# Varying a minibinder against a cytochrome b5 heme-binding domain

Our target was a cytochrome b5 heme-binding domain-containing protein from leotiomyceta.

Target sequence: MSKVFSQSDVASHNKADDIWIIINNDVFDVTKFQDTHPGGKKVMQTVSGKDATKKFQKYHRDAILNKHREELQIGSLEVVETKPKSSSLFSFLKKS

Starting binder: QNPALPGETLAERIRRVFLILLIQAIMLAILMDMREANRGTARGRAISRLIRAFMRSYDRNERLARRLLRMQ

In silico complex, binder last:
């Protein structure tokens, strides 16, 4: 089973040698990938420890990447329910 | 690009390539915001060149990911 992290847990992983991000409530350790391209370190600092869902969705070009996202994550963000929404709750509950 | 690492299994390679694609998509979105903020400047033009390089790399890695999945 995947681990569950609080928002403050994820936020603390915001250093050059320890970078986590959130995409659709899935948590990813991306520390090793910040040096993939020149200038990547600085760019990744803008989302380190934060929710990057909107950034991902903005340039998400392929359903295949989205299908495999669950296999890549190190855990999930703790769900903080503000108000019950049936569709959102069902979608979340269907994940392992 | 992104050849298999020594001792890397197919599953490990697929995971690594998909993590790279995930990161590249986020980087592209951020770079596009930075380009807009630097519209009409030399910095904005440099960012545009970087975006094009990232897009080419993304496309190569996407093709690789599709090939690797066919090998499973």
């Amino acid at each position: 089973m995947s681990k569950v992290f609080s928002q403050s847990d994820v936020a603390s992983h915001n250093k050059a040698d320890d970078i986590w991000i959130i995409i659709n409530n899935d948590v990813f350790d991306v520390t090793k990938f910040q040096d993939t391209h020149p200038g990547g370190k600085k760019v990744m600092q803008t989302v380190s420890g934060k929710d990057a869902t909107k950034k991902f969705q903005k340039y998400h070009r392929d359903a295949i990447l989205n299908k495999h996202r669950e296999e890549l994550q190190i855990g999930s963000l703790e769900v903080v329910e503000t108000k019950p929404k049936s569709s959102s709750l069902f979608s979340f509950l269907k994940k392992s | 690009q992104n050849p298999a690492l020594p001792g890397e299994t197919l599953a490990e390679r697929i995971r690594r390539v998909f993590l790279i694609l995930l990161i590249q998509a986020i980087m592209l979105a951020i770079l596009m915001d930075m380009r807009e903020a630097n519209r009409g400047t030399a910095r904005g033009r440099a960012i545009s060149r970087l975006i094009r390089a990232f897009m080419r790399s993304y496309d190569r890695n996407e093709r690789l990911a599709r090939r690797l999945l066919r090998m499973q």

None of these binders was made or tested, so every structure and binding effect here is a computed prediction.

## Tyr58 to Met

The first design changed binder Tyr58 to Met, and predicted affinity stayed about the same. From the binder's second helix, the tyrosine had only grazed target Arg61, Asp62 and Leu65, and methionine just brushed Arg61. The ring seemed to contribute little, and the starting binder remained the current lead.

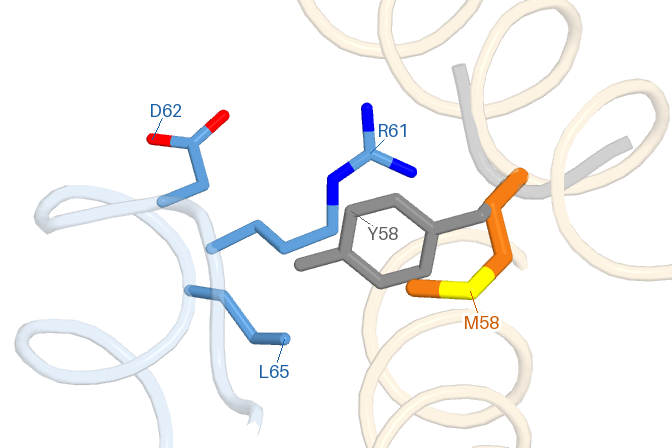
Tyr58 to Met, with the old side chain in gray, the new one in orange, and target Arg61, Asp62 and Leu65 in blue. Only one of the repeated predictions is pictured each time, with dashes for its possible hydrogen bonds; some don't hold up in repeat predictions, and the text doesn't count them.

## Leu50 to Val

Shortening Leu50 to Val also had a neutral predicted effect. This second-helix leucine had scarcely reached Pro38 in a target loop, and valine made no lasting contact. There was probably little to lose, and the mutation was set aside.

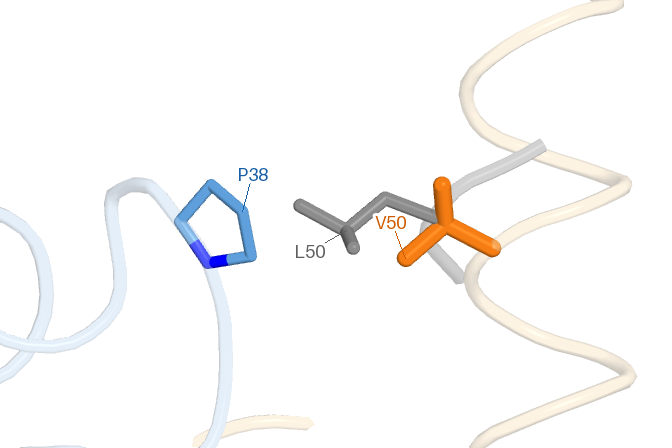
Leu50 to Val, beside target Pro38.

## Tyr58 to Gln

With Tyr58 to Gln, predicted affinity was level with the current lead, which stayed in place. Glutamine formed a hydrogen bond to target Arg61, while binder Glu62 stopped resting against target Asp62. Exposed hydrogen bonds compete with water, which may be why this one bought nothing.

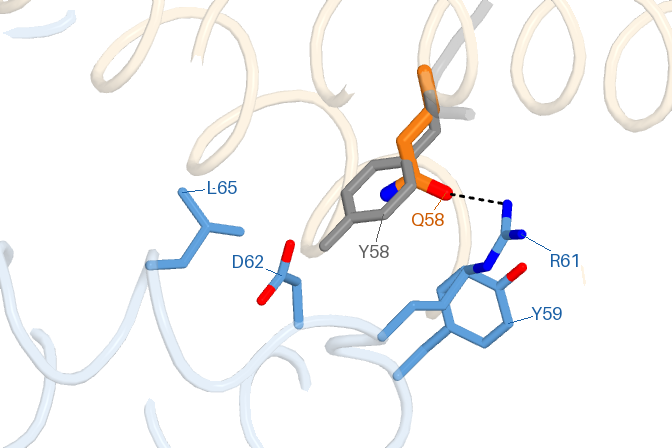
Tyr58 to Gln, with target Tyr59, Arg61, Asp62 and Leu65.

## Met55 to Tyr

Changing Met55 to Tyr in the second helix left predicted affinity essentially unchanged. Methionine had lain against target Tyr59, whereas the new ring only skimmed target Arg61. Binder Ala29 picked up contact with Tyr59 as binder Leu28 lost it, and this reshuffled design was not kept.

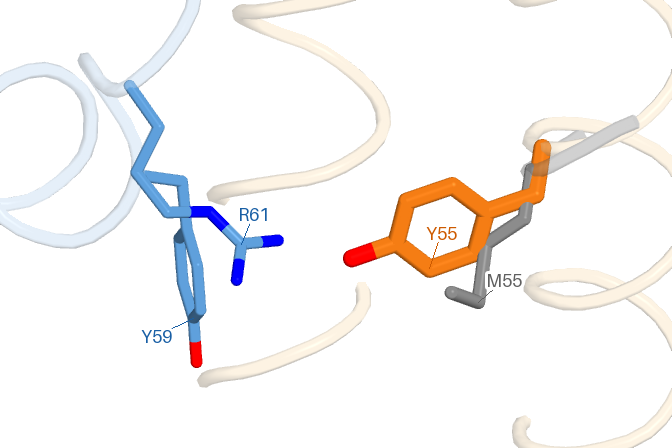
Met55 to Tyr, near target Tyr59 and Arg61.

## Phe18 to Leu

In the first helix, Phe18 to Leu gave higher predicted affinity and became the current lead. Phenylalanine had touched target Ile64, Leu65, His68 and Leu72, and leucine kept only His68 and Leu72. Elsewhere, binder Tyr58 gained target Asp62 and binder Arg66 gained Ile64, though binder Ala25 lost target Phe56. Perhaps the smaller hydrophobic side chain let the second helix settle more comfortably.

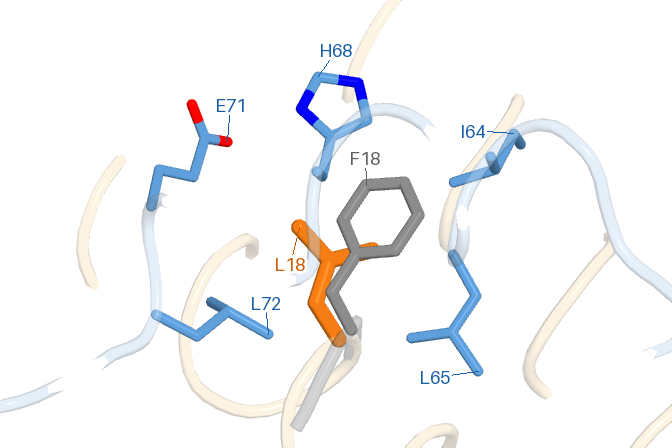
Phe18 to Leu, among target Ile64, Leu65, His68 and Leu72.

## Ser57 to His and Glu62 to Asn

Pairing Ser57 to His with Glu62 to Asn made no real difference to predicted affinity. Histidine met target His37 more fully than serine had, and asparagine replaced a like-charge encounter with target Asp62 by a hydrogen bond. Both second-helix changes looked helpful, so the contacts did not explain the result. Neither was retained.

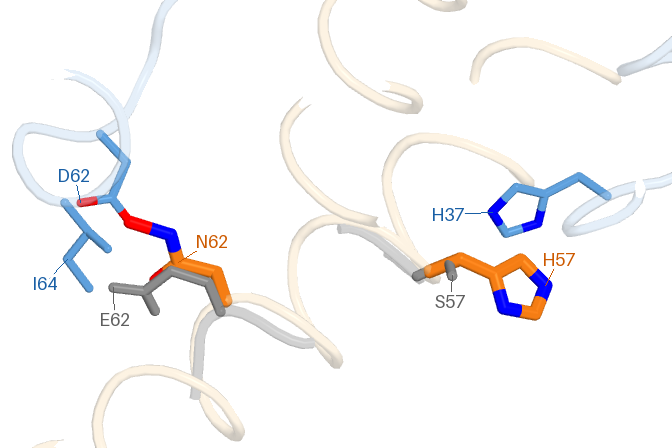
Ser57 to His and Glu62 to Asn, with target His37, Asp62 and Ile64.

## Ile23 to Val and Phe54 to Ile

The predicted effect of Ile23 to Val with Phe54 to Ile was large and positive, and both entered the current lead. In the first helix, valine kept the contacts with target Val30, Phe33 and Met44. In the second, isoleucine stayed against target His37. Binder Ile26 also gained Met44. Less bulk may have allowed a closer fit, but neither mutation was tried alone, so the credit belonged to the pair.

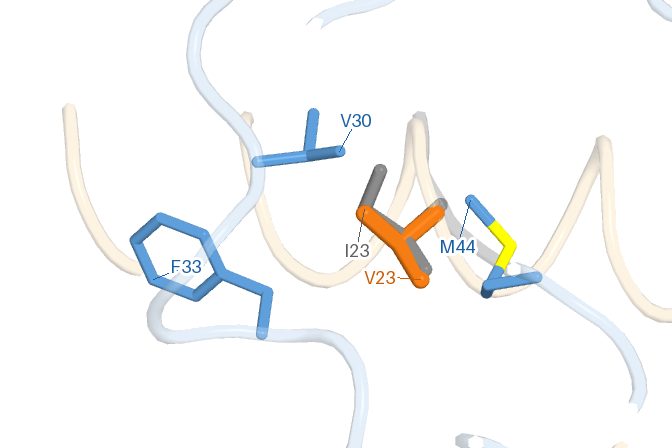
Ile23 to Val, with target Val30, Phe33 and Met44.

## Leu28 to Ile

Predicted affinity held steady on changing Leu28 to Ile. Leucine had no stable partner in the current lead, while isoleucine reached target Tyr59, and other binder residues gained contacts with target Phe56, Lys58 and Tyr59. The added contacts brought no evident advantage, and leucine stayed.

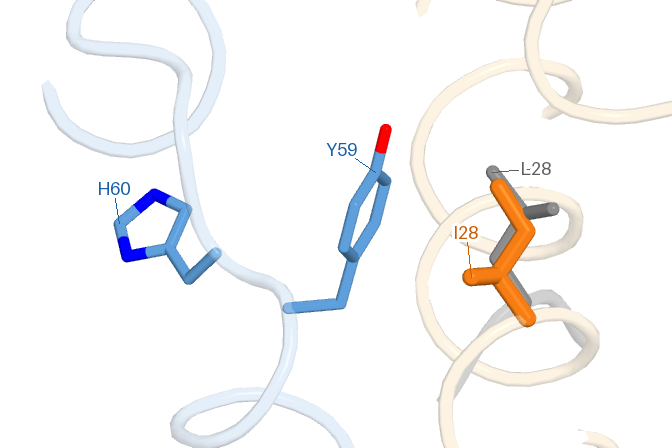
Leu28 to Ile, near target Tyr59 and His60.

## Leu19 to Ile and Ile20 to Leu

Swapping two first-helix neighbors, Leu19 to Ile and Ile20 to Leu, was neutral in the prediction and was not adopted. Position 19 still lay against target Phe33 and Leu72, and position 20 against target Phe33 and Thr36. This patch apparently accepted either branching pattern.

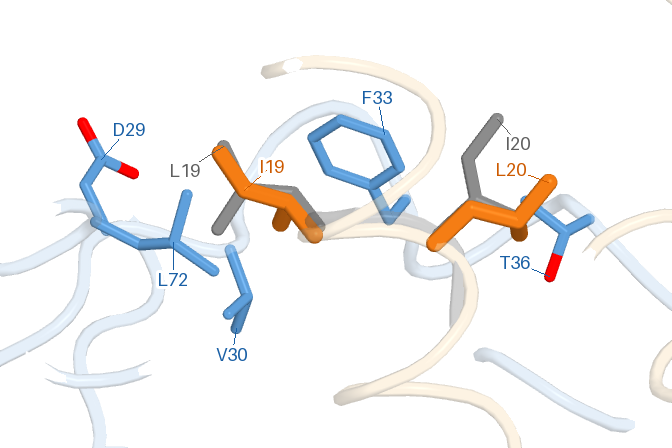
Leu19 to Ile and Ile20 to Leu, with target Phe33, Thr36 and Leu72.

## Asp33 to Tyr and Arg66 to Phe

Combining Asp33 to Tyr with Arg66 to Phe gave far lower predicted affinity, so the current lead stood. The first-helix aspartate had formed salt bridges with target Lys55 and Lys58, and tyrosine found no steady partner. Phenylalanine at 66 touched target Ile64, as arginine had. Losing the negative charge beside those lysines seemed the likelier cause, although the design did not separate the mutations.

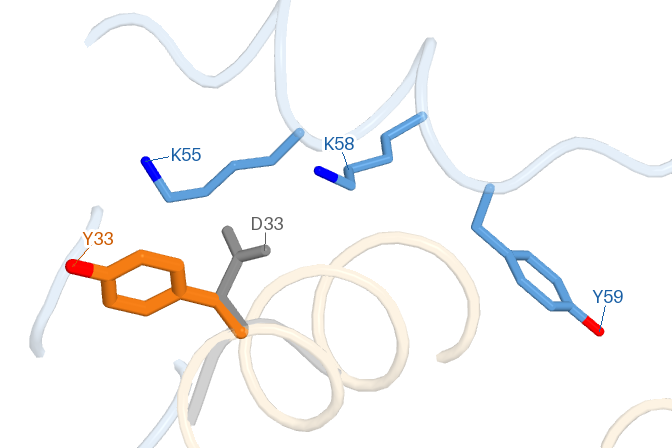
Asp33 to Tyr, with target Lys55, Lys58 and Tyr59.

## Leu19 to Met

Leu19 to Met produced no appreciable change in predicted affinity. The flexible methionine preserved contact with target Phe33 and Leu72 and extended to target Val30. Again, hydrophobic character seemed to matter more here than exact shape, and leucine remained.

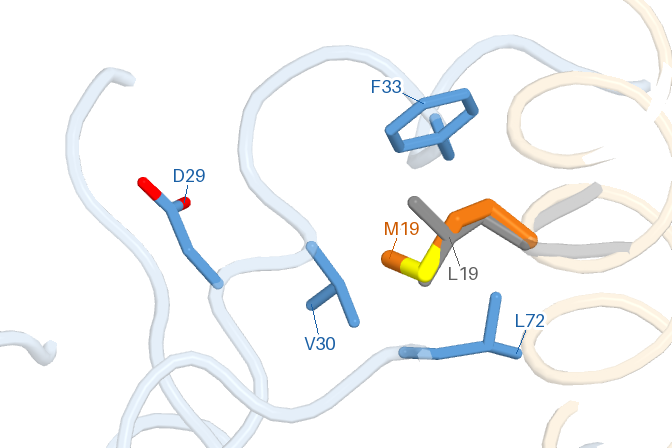
Leu19 to Met, among target Val30, Phe33 and Leu72.

## Leu18 to Ala and Ile30 to Thr

Together, Leu18 to Ala and Ile30 to Thr had a negative predicted effect and were dropped. Alanine kept target Leu72 but lost His68, while threonine kept target Val43 but lost Val47 and Lys55. Binder Leu21 also came away from target Leu65. Both mutations removed nonpolar surface from the first helix, so either could have been responsible.

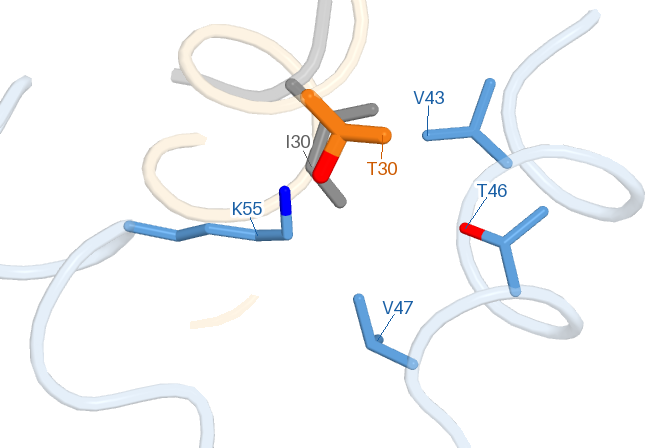
Ile30 to Thr, with target Val43, Thr46, Val47 and Lys55.

## Ile26 to Trp

Predicted affinity was much lower with Ile26 to Trp, and isoleucine stayed. In the current lead it touched target Met44, and tryptophan additionally reached target Ile21, Val47 and Ala52. But binder Met27 shifted from target Gln34 and Val43 toward His37, and binder Ile30 lost target Lys55. The large ring probably overfilled this hydrophobic site and displaced its neighbors.

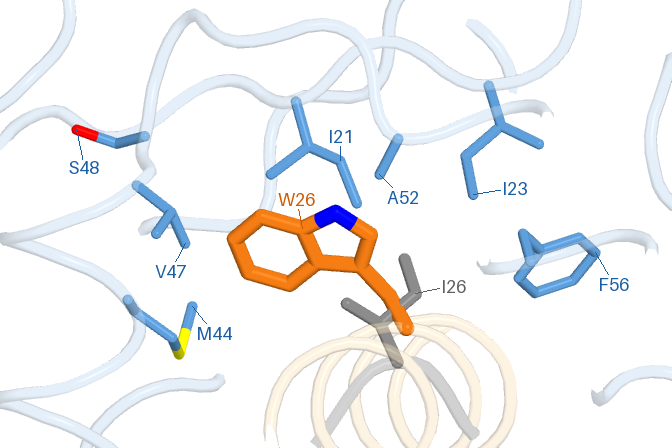
Ile26 to Trp, among target Ile21, Met44, Val47 and Ala52.

## Leu22 to Ile and Leu28 to Ile

A design carrying Leu22 to Ile and Leu28 to Ile roughly matched the current lead in predicted affinity and did not replace it. Position 22 kept target Phe28 and Phe56 while trading target Ile23 for Leu65, and position 28 again reached target Tyr59. One hydrophobic arrangement seemed about as good as the other.

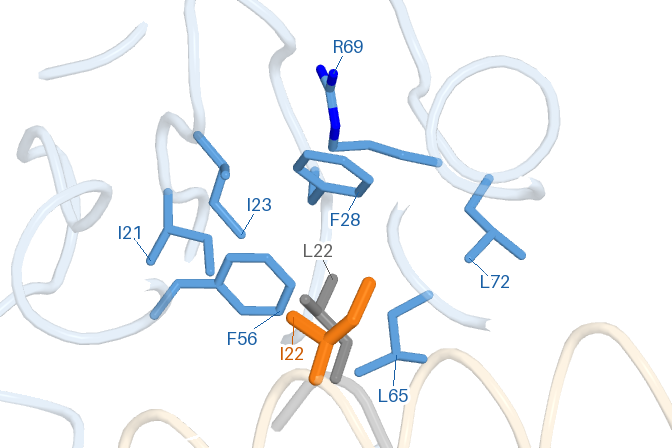
Leu22 to Ile, with target Ile23, Phe28, Phe56 and Leu65.

## Arg66 to Trp

For Arg66 to Trp, the predicted effect was negligible, and arginine was kept. Both side chains rested on target Ile64. Since this second-helix position tolerated a large aromatic residue, the earlier loss from the paired mutations pointed more strongly to Asp33 to Tyr.

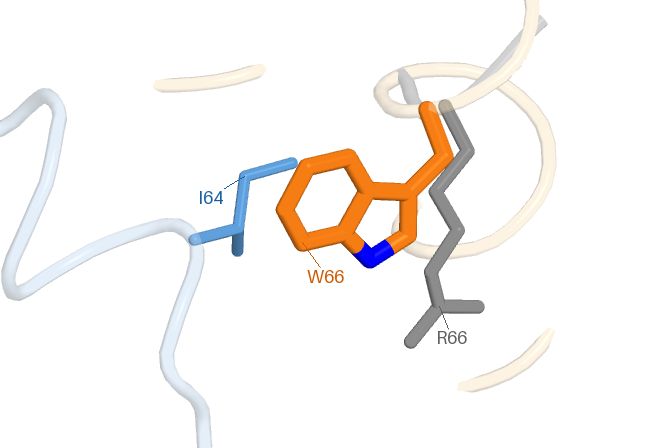
Arg66 to Trp, beside target Ile64.

## Leu22 to Ile and Ala29 to Gly

Leu22 to Ile with Ala29 to Gly yielded higher predicted affinity, making this design the current lead. Isoleucine again traded target Ile23 for Leu65. Alanine had pressed against target Lys55 and Tyr59, whereas glycine only brushed target Lys55 and Lys58. Along the same helix, binder Leu18, Ala25 and Ile26 gained target Leu65, Phe56 and Ile21, respectively.

Glycine usually costs helix stability, but removing a methyl group may have let this helix sit closer. Leu22 to Ile had been neutral in its earlier pairing, which suggested a role for glycine or for the combination, though glycine was never tried alone.

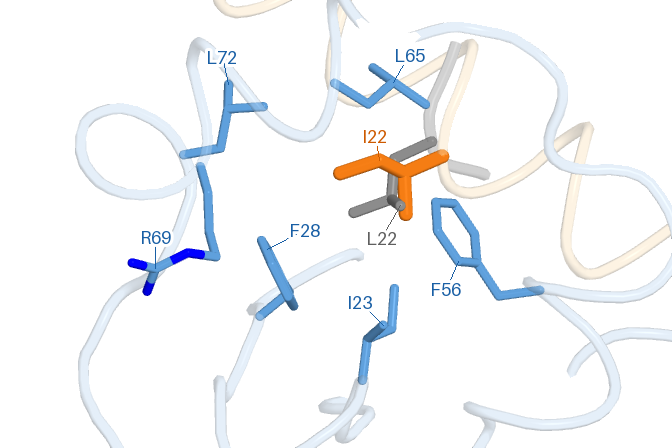
Leu22 to Ile, among target Ile23, Phe28, Phe56 and Leu65.

## Arg15 to Lys and Asp33 to Trp

The predicted effect was negative for Arg15 to Lys with Asp33 to Trp, and neither was carried forward. Lysine still touched target Leu72 but lacked arginine's hydrogen bonds to the backbone of target Glu71 and Leu72. Tryptophan gave up the salt bridges to target Lys55 and Lys58. Polar anchors vanished at both ends of the helix's binding face, and either loss could have mattered.

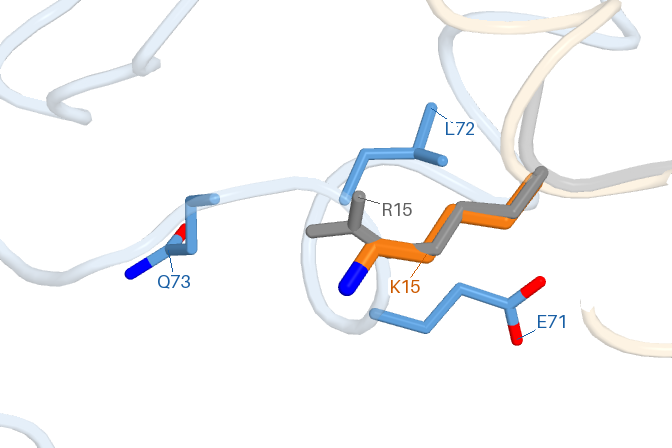
Arg15 to Lys, with target Glu71, Leu72 and Gln73.

## Ile30 to Val

Trimming Ile30 to Val left predicted affinity about where it was, and the current lead stood. Valine lost target Val47 but held target Val43 and Lys55. A slightly smaller side chain that remained hydrophobic appeared sufficient.

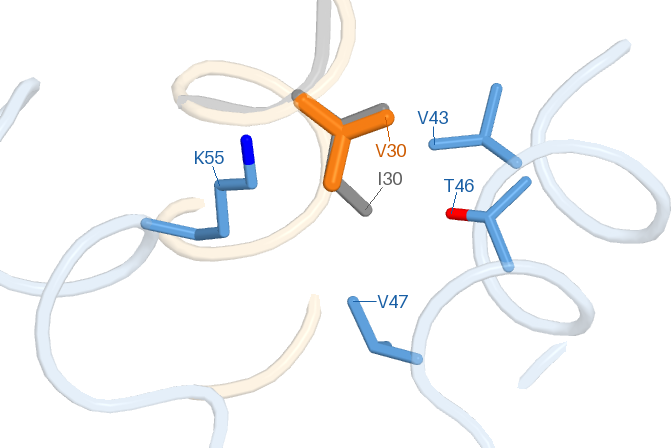
Ile30 to Val, near target Val43, Val47 and Lys55.

## Glu62 to Leu

Glu62 to Leu had a neutral predicted effect and was not kept. Leucine stayed against target Asp62 while removing the like-charge pairing. As the earlier asparagine design had suggested, that repulsion probably cost little.

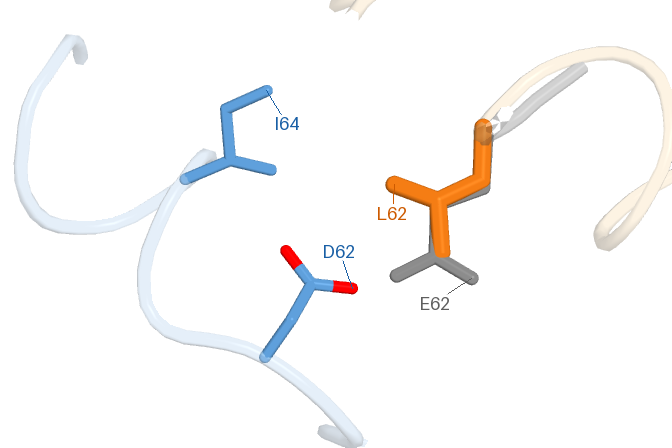
Glu62 to Leu, beside target Asp62 and Ile64.

## What the predictions favored

The best design carried Phe18 to Leu, Leu22 to Ile, Ile23 to Val, Ala29 to Gly and Phe54 to Ile. Its predicted affinity was far higher than the starting binder's, and its interface was modelled with confidence.

Final binder: QNPALPGETLAERIRRVLLILIVQAIMLGILMDMREANRGTARGRAISRLIRAIMRSYDRNERLARRLLRMQ

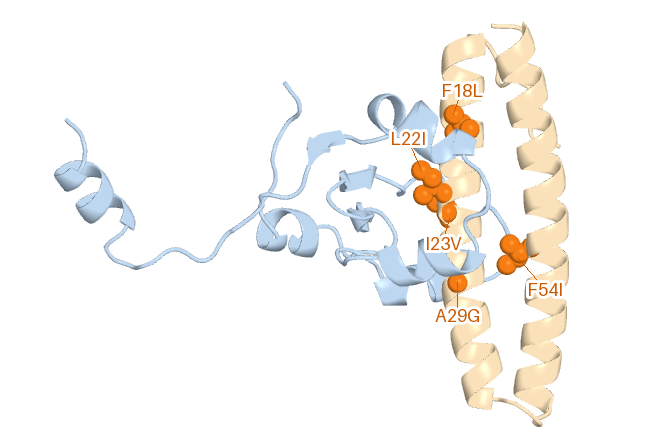
The final complex, with the target in pale blue, the binder in pale orange, and side chains that differ from the start as orange spheres.

So what did this target want? The predictions favored a first helix with modestly sized aliphatic side chains. Binder Leu18 faced target Ile64, Leu65, His68 and Leu72, and binder Ile22 met target Phe28, Phe56 and Leu65. Binder Val23, Ile26 and Met27 gathered around target Met44. Positions 19, 20 and 30 accepted similar hydrophobic replacements. Glycine at 29 was favored together with Ile22, and isoleucine at 54, against target His37, together with Val23.

Flanking that hydrophobic face, the favored designs kept binder Arg15 for hydrogen bonds to the target backbone and binder Asp33 for target Lys55 and Lys58. The mutations tried at second-helix positions 50, 55, 57, 58, 62 and 66 offered no predicted gain.

The predictions argued against tryptophan at 26 and, less directly, against aromatic residues at 33 or combining alanine at 18 with threonine at 30. Overall, they favored trimming hydrophobic bulk while preserving nonpolar coverage and the charged anchors on either side.